Substitutions in a minibinder against an NlpC/P60 domain protein

The target was an NlpC/P60 domain-containing protein from Bacteroidota.

Target sequence: MAYAVCKVPVAPLRAEPAHKSEMISQLLFAEAALVLEEGKDFIKVQGVYDGYEGWCQRSQLAIIDNWANNTPAQTFTAEWINAITINNLPSKVPLGVPVLNGVNRQQLAAVLSIDYKEAATWNAAGAKPGADAIKERAMLFLNTPYLWGGRSVFGVDCSGFTQMVFRFFNIPLLRDAYLQATQGEVVGFLQEARCGDLAFFDNAEGRITHVGILLNDHEIIHASGNVRIDKIDNAGILNVETGLRTHQLRIIKRYF

Starting 64-residue binder: MNFEEFELEMKSLDEERKGSIRYFELNKDPNSEKAVDLLIRVLKMVDQKFDDLIEQYKEDVKKQ

The two are predicted to dock like this:
Amino acid sequence: MAYAVCKVPVAPLRAEPAHKSEMISQLLFAEAALVLEEGKDFIKVQGVYDGYEGWCQRSQLAIIDNWANNTPAQTFTAEWINAITINNLPSKVPLGVPVLNGVNRQQLAAVLSIDYKEAATWNAAGAKPGADAIKERAMLFLNTPYLWGGRSVFGVDCSGFTQMVFRFFNIPLLRDAYLQATQGEVVGFLQEARCGDLAFFDNAEGRITHVGILLNDHEIIHASGNVRIDKIDNAGILNVETGLRTHQLRIIKRYF
Amino acid sequence: MNFEEFELEMKSLDEERKGSIRYFELNKDPNSEKAVDLLIRVLKMVDQKFDDLIEQYKEDVKKQ
Repeated sequence: MAYAVCKVPVAPLRAEPAHKSEMISQLLFAEAALVLEEGKDFIKVQGVYDGYEGWCQRSQLAIIDNWANNTPAQTFTAEWINAITINNLPSKVPLGVPVLNGVNRQQLAAVLSIDYKEAATWNAAGAKPGADAIKERAMLFLNTPYLWGGRSVFGVDCSGFTQMVFRFFNIPLLRDAYLQATQGEVVGFLQEARCGDLAFFDNAEGRITHVGILLNDHEIIHASGNVRIDKIDNAGILNVETGLRTHQLRIIKRYF
Repeated sequence: MNFEEFELEMKSLDEERKGSIRYFELNKDPNSEKAVDLLIRVLKMVDQKFDDLIEQYKEDVKKQ
């Protein structure tokens, strides 16, 4: 089976094999995806991390046969911006990029020259999500602009933000808000919420359209315009800058 | 506070009350003693917020 590994800091995944097509997700440097279909300038892939399918520009990928796929990455870049070298070029990669070890490091090194230098790293295998730990990781994204399809500190959508924060705790969330709502366990009431619970919001048709991370039973950090902290009650989110209600609360879930 | 500010805050409390009812209807087991206790606490809290807001407005009008 052929795999593609992202060889640029951030690579768009698109709905169709075209530059003008909607960006529906992203791959970060060293993230792997299964090759589903090869076109002229785009490759259809399925991300190993979340199973999400999309078209990625061929030139942003390194194709690697027999990519060892049975051990997920456990170590990630820990700073907002991390200076590394890719193919002898000075490069900057965002927070939460896999720092590969073992066989995967060797496989990628066979086709790319990589020097992680002295980049600070985070080990997700030893991380525990209790006692405000999720809040500390979430705060690293504060003021990141909203970007439809985004999964980095340079831009996130609501579910990309939650997914990337939970990566630091080895809790693999699916890509879209409505898919994340199918995971985890129900927390019955906002009054029982703990730091790190996810709150989901619906539209008039009852469909899940938004997600954020509860800091406690009255504050939420979420990507809406930017990653921001707003108030929440049983009606939903109250934007602290405008005083207006923006999202209606549907369900609360716990993943740890 | 002036009357316009009072009306906005009253509307926000009304939305919180209605949202609380909606959330409980969608998410509670109606036979749960815990759910009943939490609903009573939420309703008492919202009711107190209405009382506090009304009293604050009465005091502000007296100072005009």

All structures were computed, and every binding outcome was predicted from them rather than measured.

The first mutant combined Arg22Lys in binder helix 1 with Val42Leu in helix 2; predicted target binding diminished. Lys22 kept the salt bridge to target Asp202, but traded arginine's packing on target Gln248 and hydrogen bond to the Leu249 backbone for a hydrogen bond to Gln248. Leu42 only grazed target Gln191, against which valine had packed. Either substitution could have been responsible, and the starting design remained the parent sequence.

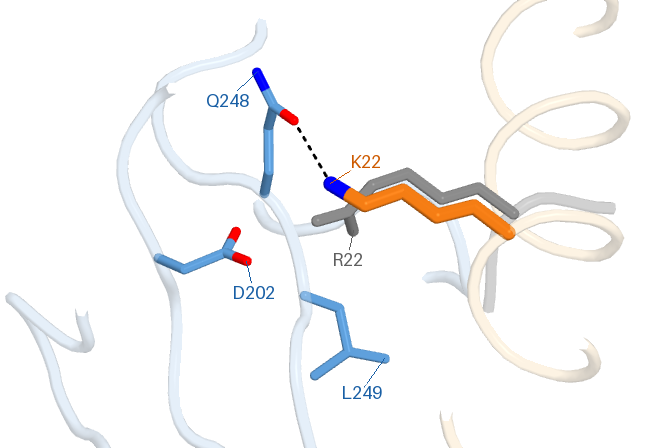
Arg22Lys beside target Asp202, Gln248 and Leu249, with the old side chain gray, the new one orange and target residues blue. Dashes in these pictures mark polar contacts in a single prediction; the text follows the consensus of the predictions, so the two can differ.

Once Gly19Tyr was introduced into helix 1, the predicted interaction weakened sharply. Gly19 had lightly touched target loop residues Asn234 and Ala235, whereas the mutant could not be placed reliably on the target. Glycine may allow a close approach that leaves no room for an aromatic ring.

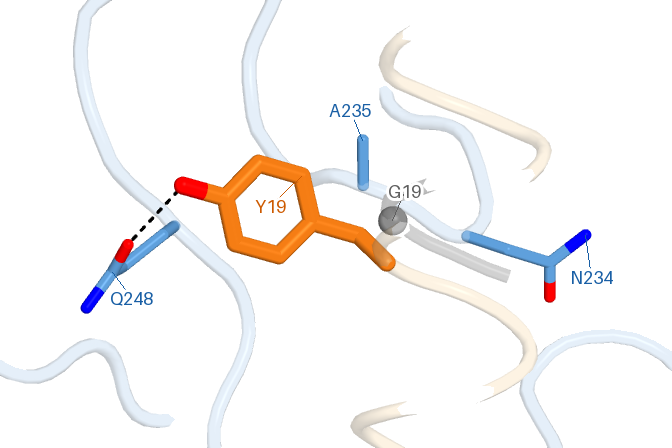
Gly19Tyr near target Asn234, Ala235 and Gln248.

As far as predicted binding went, Glu15Gln in helix 1 was neutral. Glutamine lost the salt bridge to target Arg245 but still packed against that loop residue, suggesting that the charge pair contributed little. The parent sequence was retained.

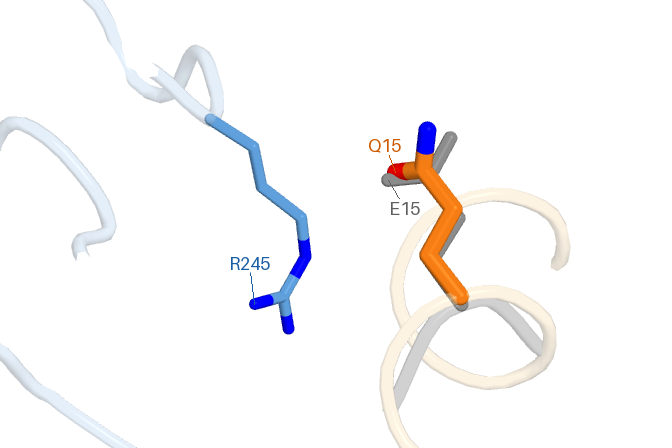
Glu15Gln beside target Arg245.

The next mutant carried Glu16Asp in helix 1; predicted binding was greatly enhanced. Both acids packed against target Asp233 despite the like charge, but the shorter aspartate also hydrogen-bonded to the side chain and backbone of target Asn234. Binder Tyr23 shifted its hydrogen bond from the target Gly188 backbone to that of Val187 and gained packing on Gly188 and Ile251. These gains apparently outweighed the loss of binder Glu15's salt bridge and Ser20's hydrogen bond to target Asn234. This mutant became the parent sequence.

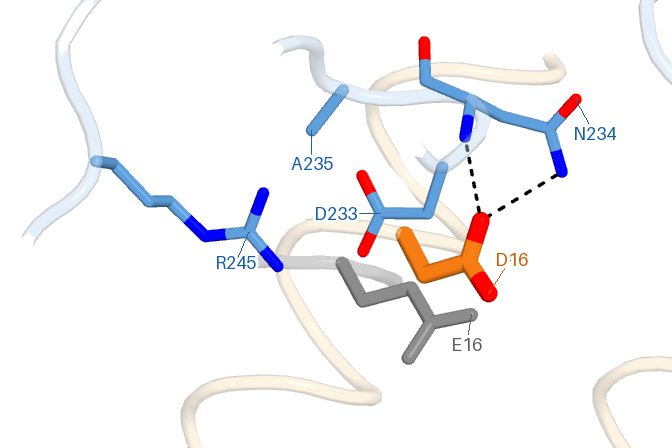
Glu16Asp among target Asp233, Asn234, Ala235 and Arg245.

Once Asp16Glu was introduced together with Leu39Met in helix 2, the modelled interaction became much weaker. Restoring glutamate removed both hydrogen bonds from position 16 to target Asn234, while Met39 packed on target Phe189 as leucine had. Given the previous mutant, the reversion was the likelier cause. Both substitutions were dropped.

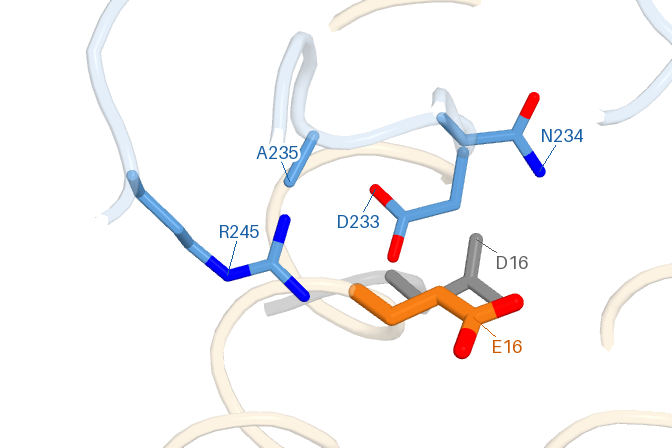
Asp16Glu among target Asp233, Asn234, Ala235 and Arg245.

For predicted binding, Tyr23Val in helix 1 was highly detrimental. Tyrosine had hydrogen-bonded to the backbones of target Val187 and Ile252, and packed against Gly188, Phe189 and the stretch from Leu249 to Ile252. Valine reached only Leu249. A large ring with a polar tip appeared well suited to bridging this target loop and strand.

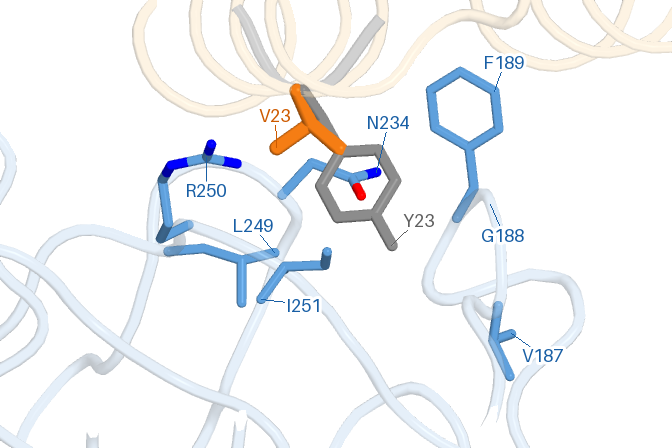
Tyr23Val with target Val187 to Phe189, Asn234 and Leu249 to Ile251.

Gly19Tyr was then tested in the Asp16 parent sequence; predicted binding diminished steeply. Glycine's light contact with target Asn234 and Ala235 again gave way to a complex with no dependable arrangement, consistent with a lack of space.

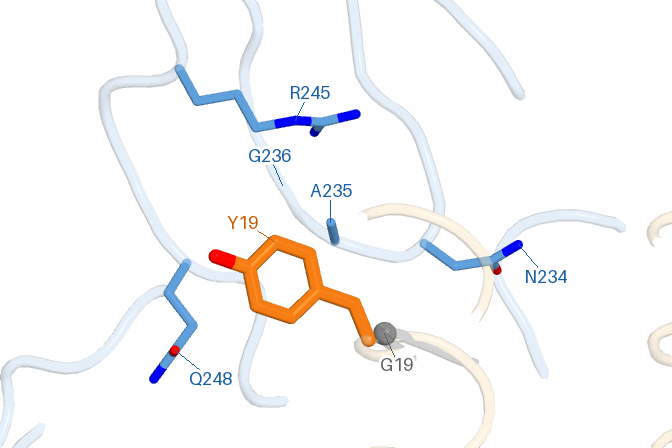
Gly19Tyr laid onto the earlier design's pose, near target Asn234, Ala235, Gly236, Arg245 and Gln248.

Once Glu15Gln was introduced into the same parent sequence, the predicted interaction persisted essentially unaltered. Glutamate here only packed on target Arg245, and glutamine added a hydrogen bond to it without evident benefit. Glu15 stayed.

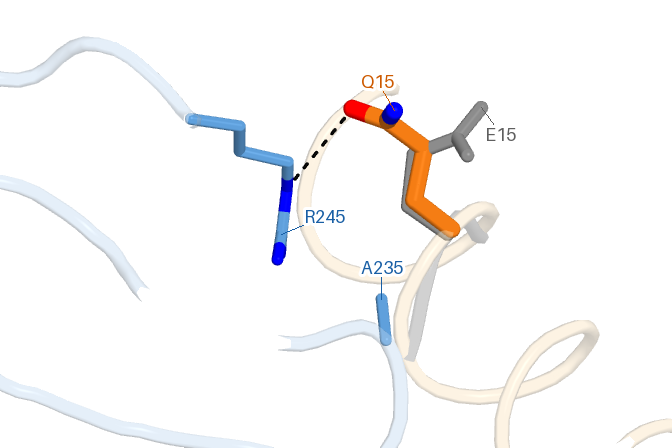
Glu15Gln near target Ala235 and Arg245.

In terms of predicted binding, Leu38Met in helix 2 was beneficial. Leucine had packed on target Gly188, Phe189 and Glu192, and methionine kept only the latter two. The contacts alone did not explain the gain, although a flexible, unbranched chain may fit better between the target's aromatic ring and neighboring helix. Met38 entered the parent sequence.

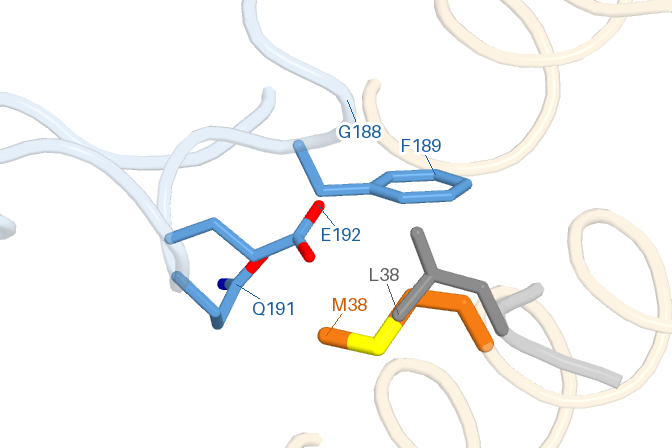
Leu38Met beside target Gly188, Phe189, Gln191 and Glu192.

The following mutant carried Ser12Val in helix 1; predicted binding was preserved. Serine's side-chain and backbone hydrogen bonds to target Arg245 gave way to hydrophobic packing on target Leu238, and binder Glu15 regained its salt bridge to Arg245. The exchange seemed roughly even, and Ser12 was kept.

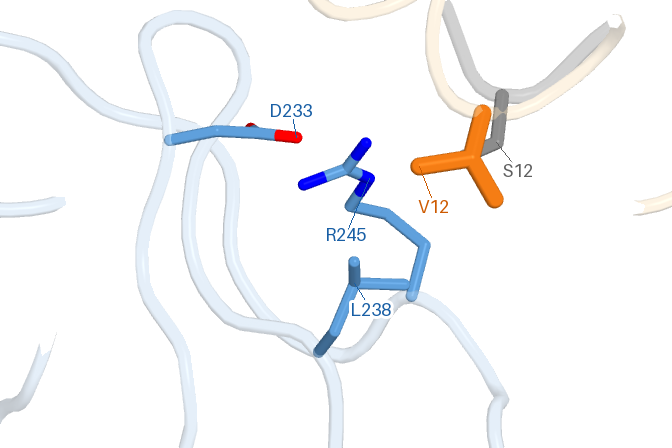
Ser12Val near target Asp233, Leu238 and Arg245.

Once Ser12Asp was introduced, the computed interaction weakened greatly. Aspartate kept the backbone hydrogen bond to target Arg245 and replaced serine's side-chain bond with a salt bridge. Elsewhere, however, binder Tyr23, Met38 and Leu39 lost packing on target Gly188, Glu192 and Phe189, respectively. The new charge may have pulled the binder out of its better alignment, and the substitution was discarded.

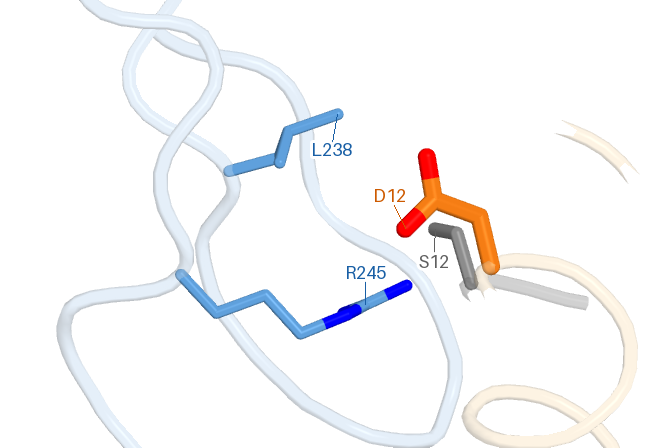
Ser12Asp near target Leu238 and Arg245.

As far as predicted binding was concerned, Ser20Asn in helix 1 was strongly detrimental. Serine had packed on target Asn234, and asparagine did so too while adding a hydrogen bond. These contacts did not account for the decline, though a larger side chain might crowd this loop.

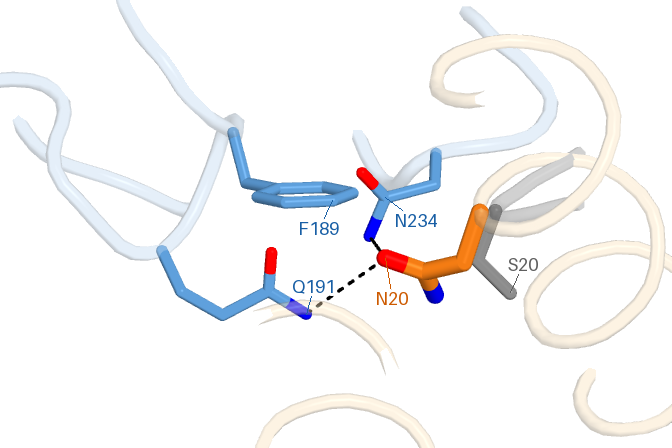
Ser20Asn among target Phe189, Gln191 and Asn234.

Another mutant paired Asp16Ser with Tyr23Trp; predicted binding was greatly diminished. It removed both the aspartate that bonded to target Asn234 and the tyrosine that bridged target Val187 and Ile252. No credible binding arrangement emerged, so the new contacts were unknown and neither substitution could be blamed alone.

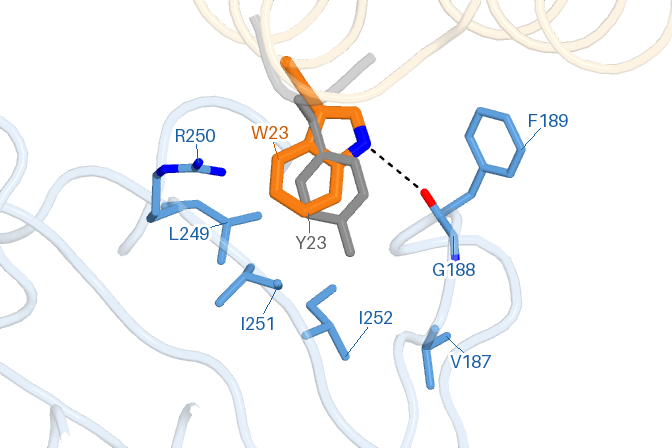
Tyr23Trp with target Val187 to Phe189 and Leu249 to Ile252.

Once Ser20Gly was introduced with Lys28His, in the loop between the binder's helices, the predicted interaction strengthened. Lysine had packed on target Gly188, and histidine added a hydrogen bond to its backbone and packing on Phe189. Gly20 merely brushed target Phe189 and Asn234, giving up serine's packing on the latter, while binder Asp16 gained packing there. Both the extra room and the imidazole ring may have helped, but their effects were not separated. Both joined the parent sequence.

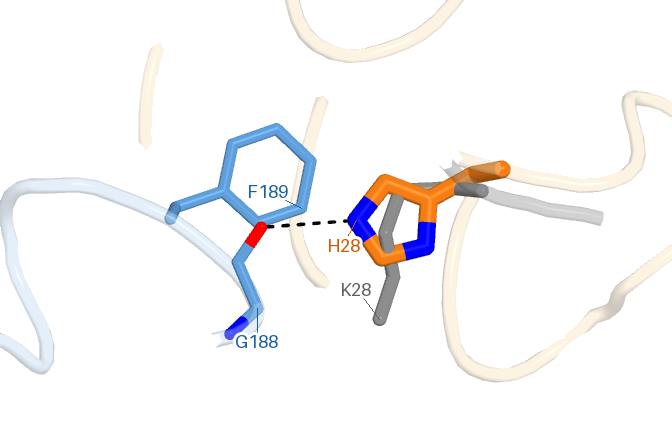
Lys28His beside target Gly188 and Phe189.

For predicted binding, the pair Asp14Lys and Glu15Asp in helix 1 was neutral. Position 14 had no consistent contact with the target before or after. Asp15 kept the packing on target Arg245 and added a salt bridge, again suggesting that this charge pair mattered little. Neither substitution was carried forward.

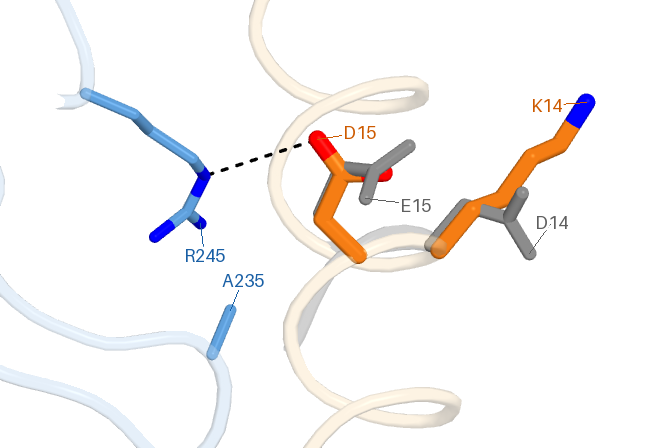
Asp14Lys and Glu15Asp, shown with target Ala235 and Arg245.

A further mutant carried Met38Ile; predicted binding diminished. Methionine had packed on target Phe189 and Glu192, but isoleucine only skimmed Gly188 and Phe189. Binder Asp16, Tyr23 and Phe24 also lost some packing, and a new salt bridge from binder Arg41 to target Glu192 did not compensate. Isoleucine, branched close to the backbone, probably lacked methionine's reach and flexibility, so Met38 stayed.

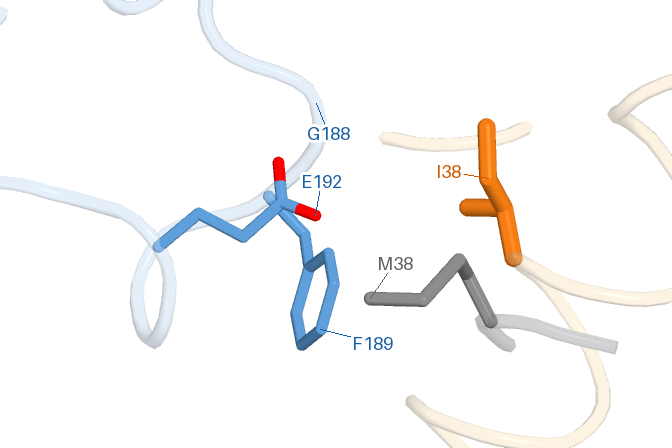
Met38Ile beside target Gly188, Phe189 and Glu192.

Once Arg22Ala and Asn27Thr were introduced into helix 1, the predicted interaction weakened severely. Alanine lost all of arginine's contacts with target Asp202, Gln248 and Leu249. Asparagine had hydrogen-bonded to the side chain and backbone of target Arg250 and packed on Ile251, whereas threonine packed only on Val186. Binder His28 also lost its hydrogen bond to target Gly188. Stripping polar partners from this region probably caused the decline, though each substitution's share was unknown.

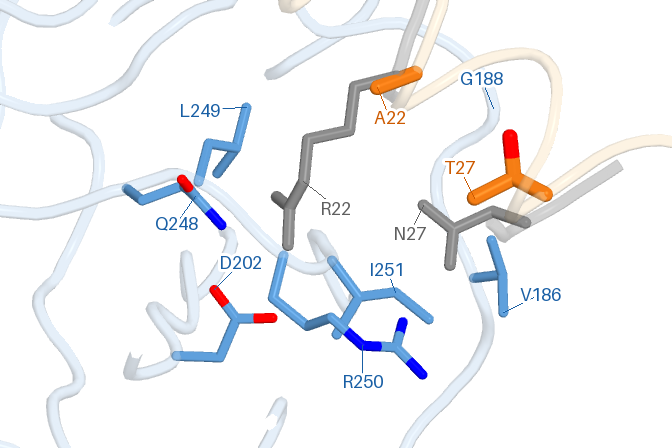
Arg22Ala and Asn27Thr with target Val186, Gly188, Asp202 and Gln248 to Ile251.

The best design was therefore the parent sequence carrying Glu16Asp, Ser20Gly, Lys28His and Leu38Met. Its interface was modelled with confidence, and its predicted binding far exceeded that of the starting design.

Final binder: MNFEEFELEMKSLDEDRKGGIRYFELNHDPNSEKAVDMLIRVLKMVDQKFDDLIEQYKEDVKKQ

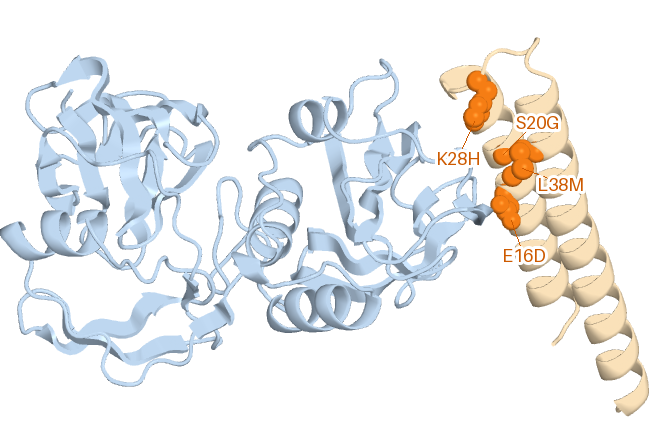
The final complex, with the target pale blue, the binder pale orange and side chains that differ from the start as orange spheres.

Against this target, the predictions favored tyrosine at binder position 23, spanning the target's Val187 to Phe189 loop and Leu249 to Ile252 stretch, and a short acid at position 16, bonding to target Asn234. They also favored flexible methionine at position 38 against target Phe189, a residue further covered by binder Phe24, Leu39 and Val42. Glycine at 20 with histidine at 28 was preferred as a pair. Binder Arg22 and Asn27, which paired with target Asp202 and the Leu249 and Arg250 backbone, appeared worth keeping, although neither was changed alone.

The predictions disfavored bulk at binder position 19, asparagine at 20, glutamate at 16, valine at 23, isoleucine at 38 and aspartate at 12. Position 15 tolerated several polar side chains, and position 12 accepted valine. Extra salt bridges to target Arg245 brought no predicted gain, so a close fit around target Asn234 and Phe189 seemed to matter more than added charge pairs.